# Shaping a nanobody against a GIY-YIG nuclease family protein

The site on this target, a GIY-YIG nuclease family protein from a Saprospiraceae bacterium, mixes charged, polar and oily side chains on a largely helical surface. A binder has to cover the oily ones without stranding the others away from water and without a partner. Every structure and effect described here is computed rather than measured.

Target sequence: MHINRLRPTKPQRRSRSPQDSHIYKVYILKCSDGRFYVGKTKNLDNRLERHRRGEVSFTASRLPFTLVTYIAFDDEWKAVQLQDFMLSYYQVFLVKKVFFN

Starting nanobody (VHH): QVQLQESGGGLVQPGGSLRLSCAASGSDFRILGMGWYRQDPGKGRELVALIYKFGITEYAGSVKGRFTISRDNAKNTVYLEMSSLKPEDTAVYYCNAQVYREGHPPQQFWGQGTQVTVSS

Modelled complex:
Amino acid sequence: MHINRLRPTKPQRRSRSPQDSHIYKVYILKCSDGRFYVGKTKNLDNRLERHRRGEVSFTASRLPFTLVTYIAFDDEWKAVQLQDFMLSYYQVFLVKKVFFN
Amino acid sequence: QVQLQESGGGLVQPGGSLRLSCAASGSDFRILGMGWYRQDPGKGRELVALIYKFGITEYAGSVKGRFTISRDNAKNTVYLEMSSLKPEDTAVYYCNAQVYREGHPPQQFWGQGTQVTVSS
């Protein structure tokens, strides 16, 4: 069976590298005060280091943090939609039920 | 920043109808949800109705079945259809928007308020 006929998208649907310019990661941090930060980045390792250095104002006053999870997309629009969905229902639905019980 | 422009308030008889609208404008933000709160003199603001970006709605119990909130995503505008209005619905109605900007927690913005008066 030809692999390309089974894929819903182009051959690059799967990430080839964490630093690929077309891969967007939506990530969730749990801060020291129990609050959550939902971010989006193309380079998660670099972004987490900036958080650890206190360079992001929200998390700087709430260190240390833990990385709860991340989800990678090959489409920025999809990543933005997930980020906005999590932010819209952070107290009630998706973030609490799916990722934090 | 975000600016909210409300319209549609006024004076109406008991049992009547009104339609409020609120349009959001500005740059460097994404709207997560919009809706209305209302306030009587000397009281805090109470939820009336909210609609979130992905279509989920919340209503105060006192307005369920009488009020319907809807959204026009192309215009960044929300509408509150108010029917079967009662004198108890008399209040200043404030548009509310929950807004996201990267690196900041979600923030609420408020309109100037529009008066709704239900009186014989």

Residues are numbered sequentially along each chain, not by an antibody scheme. Each step makes one binder mutation in the best design so far and is compared with that design.

## The loops near target Q83 and D84

Step 1. Suppose K53Y is swapped into CDR2. Would that be an upgrade for binding?

Result: No, a predicted downgrade. Binder K53 lies against target D84 and forms a salt bridge with it. Tyrosine has no positive charge to offer the aspartate, which may be why the variant cannot be placed reliably on the target.

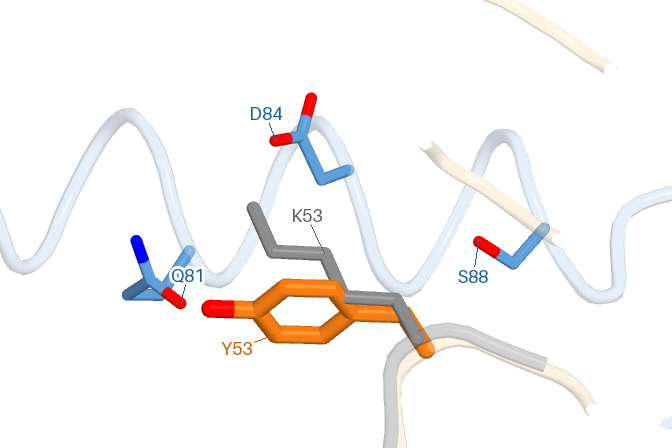
K53Y laid onto the earlier pose near target Q81, D84 and S88, with the old side chain gray, the new one orange and target residues blue. Throughout, dashed lines are the polar contacts of just the one model drawn; some don't hold up in repeat predictions, and the text doesn't count them.

Step 2. E102L in CDR3: keep or toss?

Result: Toss; predicted binding worsens. Binder E102 only grazes target Y37, K40, R47 and Q83, yet with leucine the binding position becomes uncertain. Such faint contacts explain little, though an acid may suit the nearby lysine and arginine.

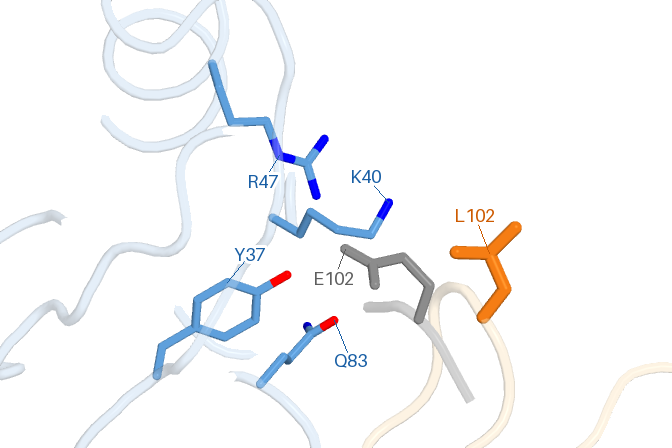
E102L laid onto the earlier pose, with target Y37, K40, R47 and Q83.

Step 3. Is the R30I variant a stronger or weaker binder than the best design so far?

Result: Weaker, by prediction. R30, in CDR1, rests on target V80 and D84, hydrogen-bonds to Q83 and forms a second salt bridge to D84. Isoleucine can make neither polar bond, and the model finds no convincing complex.

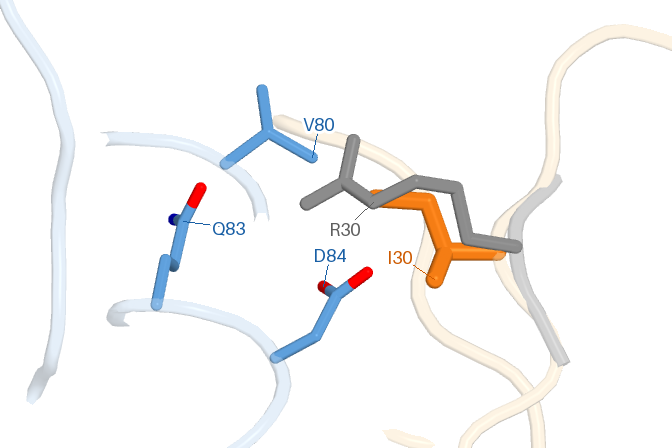
R30I laid onto the earlier pose, with target V80, Q83 and D84.

Step 4. What consequence does R30G have for binding?

Result: Binding is expected to weaken. Glycine gives up all of the arginine's side-chain contacts, and again the placement is unreliable. Since an oily replacement and a minimal one both fall short, the long, charged side chain probably matters. The starting design remains the best so far.

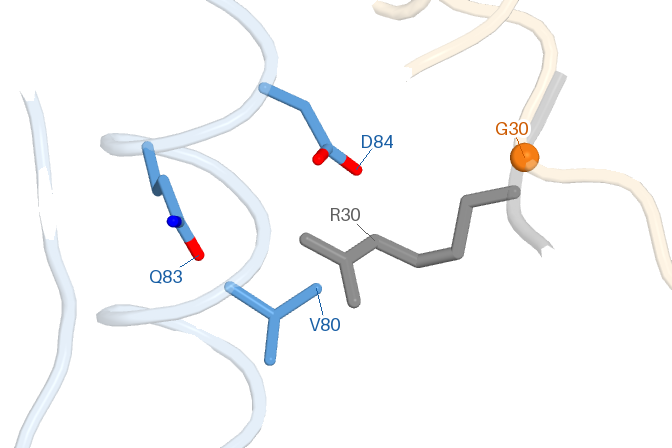
R30G beside target V80, Q83 and D84.

## Along the target's helical face

Step 5. Is E58I, in CDR2, tolerated without loss of affinity?

Result: Yes, and predicted affinity even improves greatly. Binder E58 has no lasting contact with the target, whereas isoleucine nestles against target V92, V95, K96 and F100. That patch is mostly hydrocarbon, so the gain likely comes from shielding it from water with a matching side chain. E58I is carried forward.

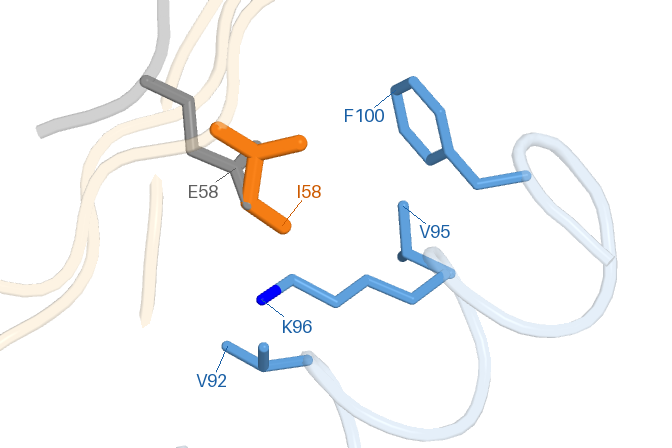
E58I with target V92, V95, K96 and F100.

Step 6. Does Y52N, also in CDR2, enhance binding?

Result: No, it sharply reduces predicted binding. The ring of binder Y52 spans target S88, Q91 and V92. Asparagine hydrogen-bonds to S88 but reaches neither of the others, and binder framework residue L47 loses touch with target F99. One new hydrogen bond apparently cannot repay the lost surface.

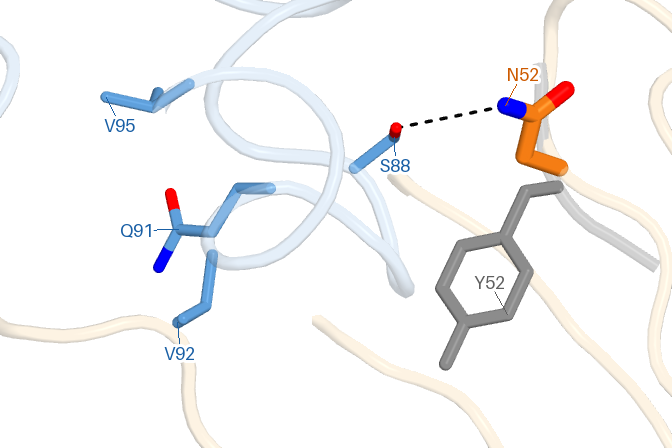
Y52N with target S88, Q91, V92 and V95.

Step 7. Would swapping in Y52F be an upgrade?

Result: No, the prediction is more of a wash. Phenylalanine covers target S88, Q91 and V92 just as tyrosine does, suggesting that the ring does most of the work in this design. Y52 stays.

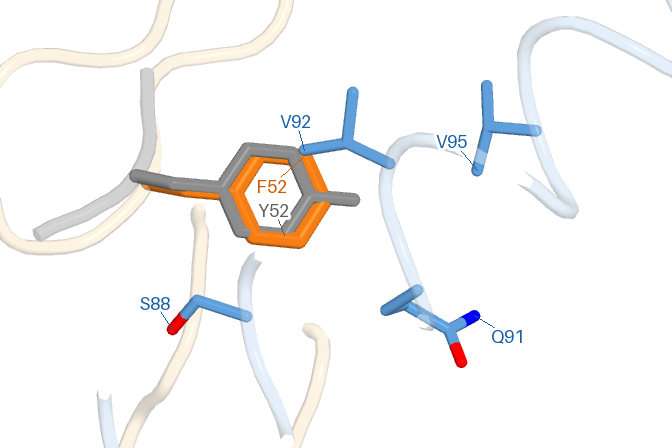
Y52F with target S88, Q91, V92 and V95.

Step 8. L32Y in CDR1: keep or toss?

Result: Toss; modelled binding is far worse. Binder L32 fits against target D84 and L87, and with tyrosine no dependable arrangement emerges. The larger, rigid ring may not fit the space the leucine fills.

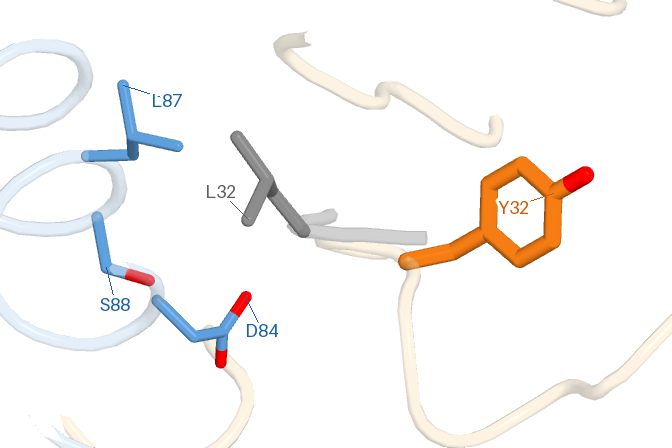
L32Y with target D84, L87 and S88.

Step 9. Does R30H make a stronger or weaker binder?

Result: A weaker one, as computed. Histidine touches and hydrogen-bonds to target D84 but loses the salt bridge and the contacts with V80 and Q83. Elsewhere, binder Y100 gains a hydrogen bond to the backbone of target V38, and binder E102 bonds to target Y37 and R47. Meanwhile binder L32, Y100 and P106 lose packing against target D84, Q83 and L87, respectively. Shorter and mostly uncharged, histidine seems an incomplete stand-in for arginine.

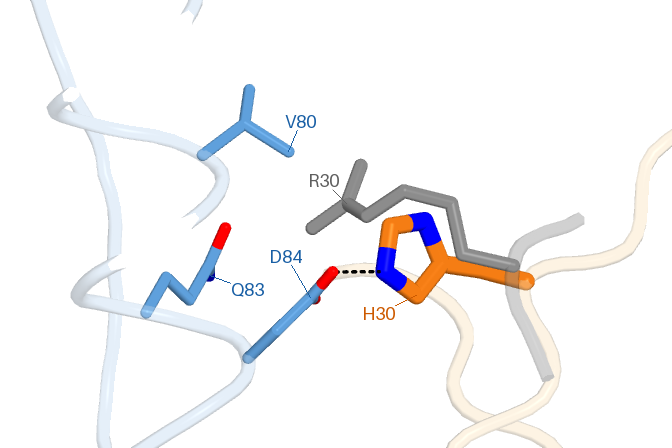
R30H with target V80, Q83 and D84.

Step 10. What does Y52L do to binding?

Result: Predicted binding becomes much weaker. In place of the tyrosine's contacts with target S88, Q91 and V92, there is no trustworthy docked structure. Leucine is hydrophobic like phenylalanine, so this position seems to need a broad, flat ring as well as oiliness.

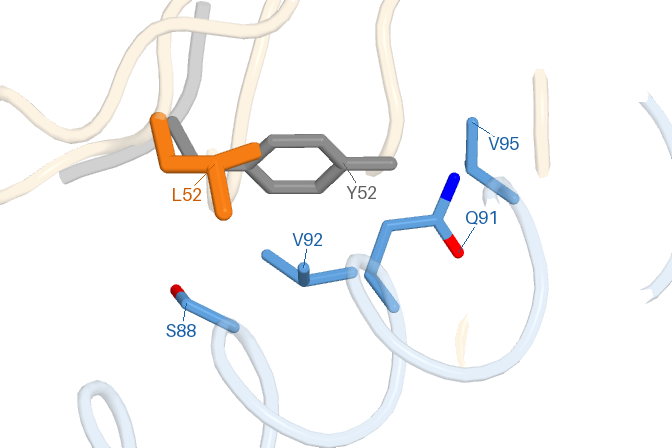
Y52L with target S88, Q91, V92 and V95.

Step 11. Can CDR3 take Y100V without losing affinity?

Result: Yes, with predicted affinity about unchanged. Binder Y100 hydrogen-bonds to target Q83 and leans on Q83 and L87, while valine keeps only the L87 contact. The link to Q83 from this position therefore looks dispensable. With nothing gained, Y100 stays.

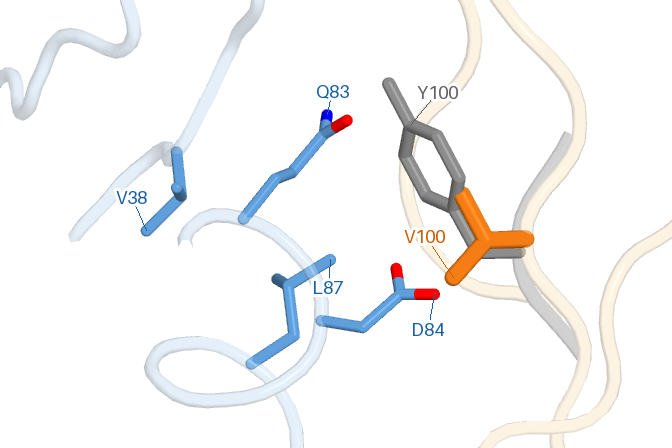
Y100V with target V38, Q83, D84 and L87.

Step 12. Does I56Y in CDR2 enhance binding?

Result: No, modelled binding is essentially unaltered. Binder I56 touches target V92. Tyrosine keeps that contact and also reaches target K96, to which it hydrogen-bonds. A bond to a flexible lysine may be worth little when water can serve equally well. I56 stays.

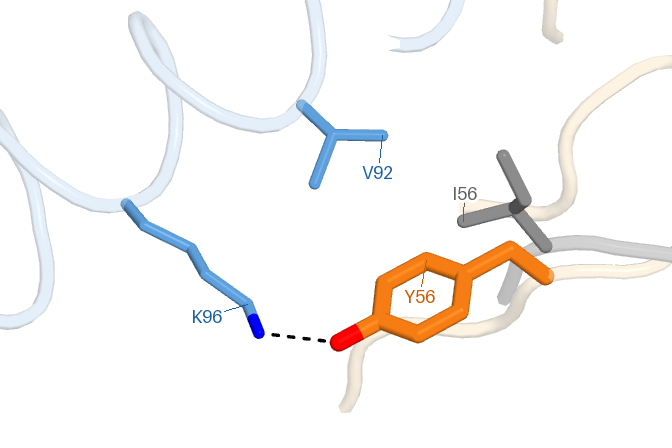
I56Y with target V92 and K96.

Step 13. Suppose K53I is introduced. Is that an upgrade?

Result: No, a large predicted downgrade. Isoleucine cannot replace the lysine's salt bridge to target D84, and the model cannot settle on a complex. Both uncharged replacements lose ground, pointing to a need for positive charge beside this aspartate.

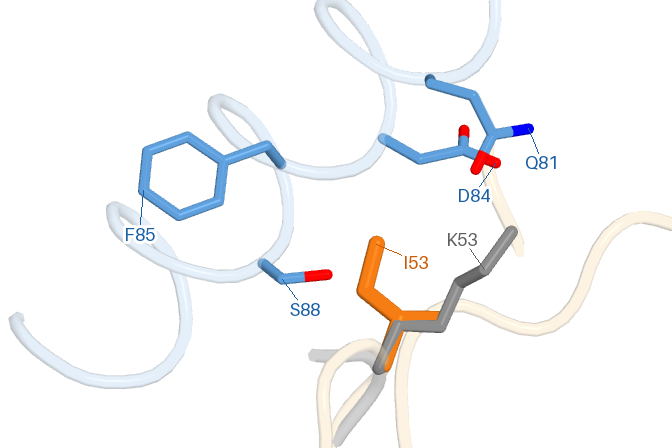
K53I laid onto the earlier pose, with target Q81, D84, F85 and S88.

Step 14. L32G: keep or toss?

Result: Toss; binding is expected to worsen greatly. Glycine removes the side chain that meets target D84 and L87 and may also loosen CDR1, and the binder's position is left in doubt. With tyrosine also faring badly, a medium-sized hydrophobic residue appears to fit best. The best design so far still carries only E58I.

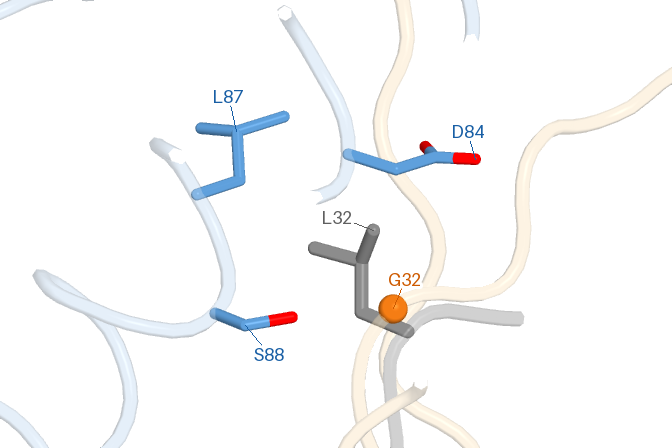
L32G with target D84, L87 and S88.

## CDR3 and the target loop around F58

Step 15. Is the P105E variant stronger or weaker than the best design so far?

Result: Much stronger, by prediction. Binder P105 sits against target F58. Glutamate preserves that contact and adds a salt bridge to target R62. Binder E102 also pairs with target R47, the backbone of binder G103 hydrogen-bonds to target Y37, and binder F54 gains contact with target Q81, although binder P106 leaves target L87. The new charge pair probably helps, and removing the rigid proline may let the loop settle differently. P105E is carried forward alongside E58I.

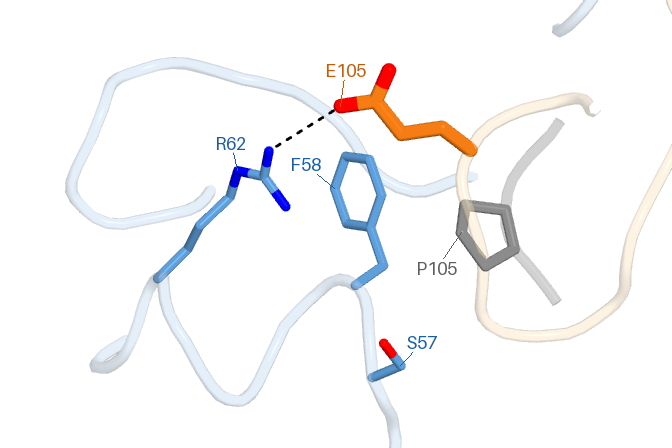
P105E with target S57, F58 and R62.

Step 16. What consequence does G103T have for binding?

Result: Computed binding becomes far weaker. The backbone of binder G103 hydrogen-bonds to target Y37 and to the backbone of target F58. Threonine loses both bonds and merely brushes target Y37, R47, V56, S57 and F58. Binder E102 parts from target R47 and binder H104 from target S57, though binder I58 picks up target K96. The loop likely needs glycine's small size or backbone freedom to approach so closely.

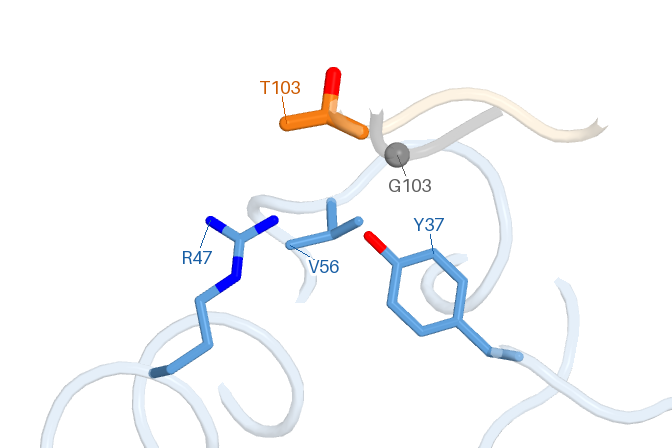
G103T with target Y37, R47 and V56.

## CDR2 over target S88, Q91 and V92

Step 17. With P105E present, is Y52F tolerated without loss of affinity?

Result: No, predicted affinity is lost. Phenylalanine still covers target S88, Q91 and V92, but binder F54 loses target Q81 and binder P106 loses target Q91. The local contacts do not explain the drop. A mutation that looks neutral in one design, as this one does in step 7, can carry a cost in another.

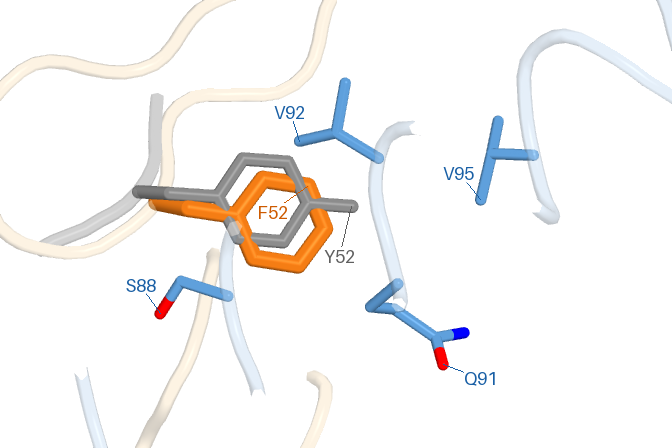
Y52F with target S88, Q91, V92 and V95.

Step 18. Does Y52N enhance binding in this same design?

Result: No, it greatly reduces predicted binding. Where tyrosine covers target S88, Q91 and V92, asparagine only skims S88 and V92. Binder framework residues Y37 and L47 both lose target F99, and binder I56 loses target V92. The ring seems to help seat this whole side of the nanobody.

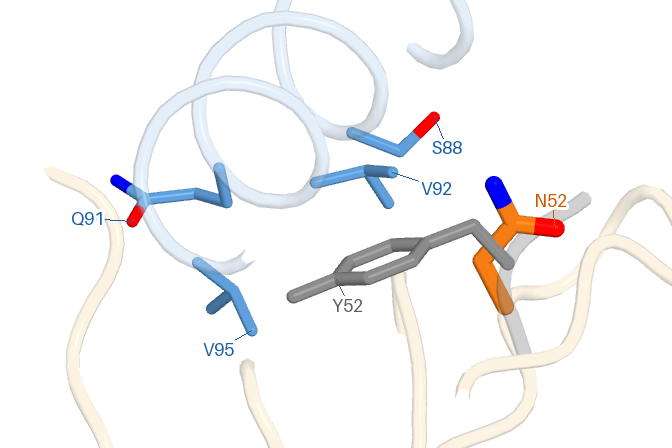
Y52N with target S88, Q91, V92 and V95.

## What this target wants from a binder

The best design overall is E58I/P105E, with a confidently modelled interface and far better predicted binding than the start.

Final sequence: QVQLQESGGGLVQPGGSLRLSCAASGSDFRILGMGWYRQDPGKGRELVALIYKFGITIYAGSVKGRFTISRDNAKNTVYLEMSSLKPEDTAVYYCNAQVYREGHEPQQFWGQGTQVTVSS

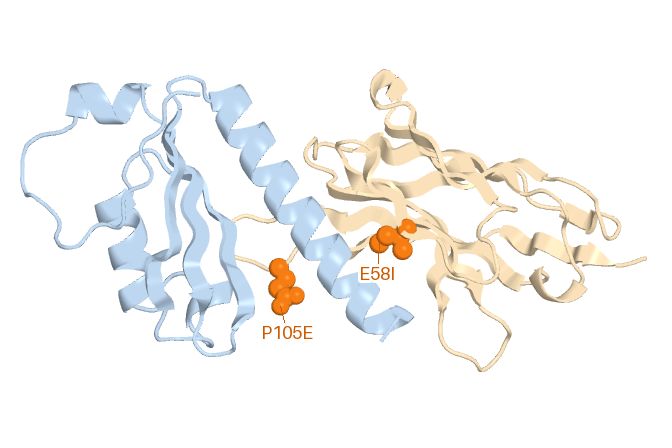
The whole final complex, with the target pale blue, the binder pale orange and the side chains that differ from the start as orange spheres.

Around target D84, the predictions favor long, positive side chains at binder positions 30 and 53, with leucine at 32 against target D84 and L87. Further along the helical face, they favor an aromatic ring at binder position 52, preferably tyrosine, and a hydrophobic residue such as isoleucine at 58 to cover target V92, V95 and F100. Binder F54 and the framework residues Y37 and L47 add packing, though no step tests them directly.

In CDR3, the predictions favor glutamates at 102 and 105, facing target R47 and R62, and glycine at 103 for close backbone bonding. Binder positions 56 and 100 look more forgiving, each accepting the one alternative tried.

The predictions argue against removing the charges at binder positions 30, 53 or 102, changing the size of 32 drastically, giving up the ring at 52, or adding bulk at 103.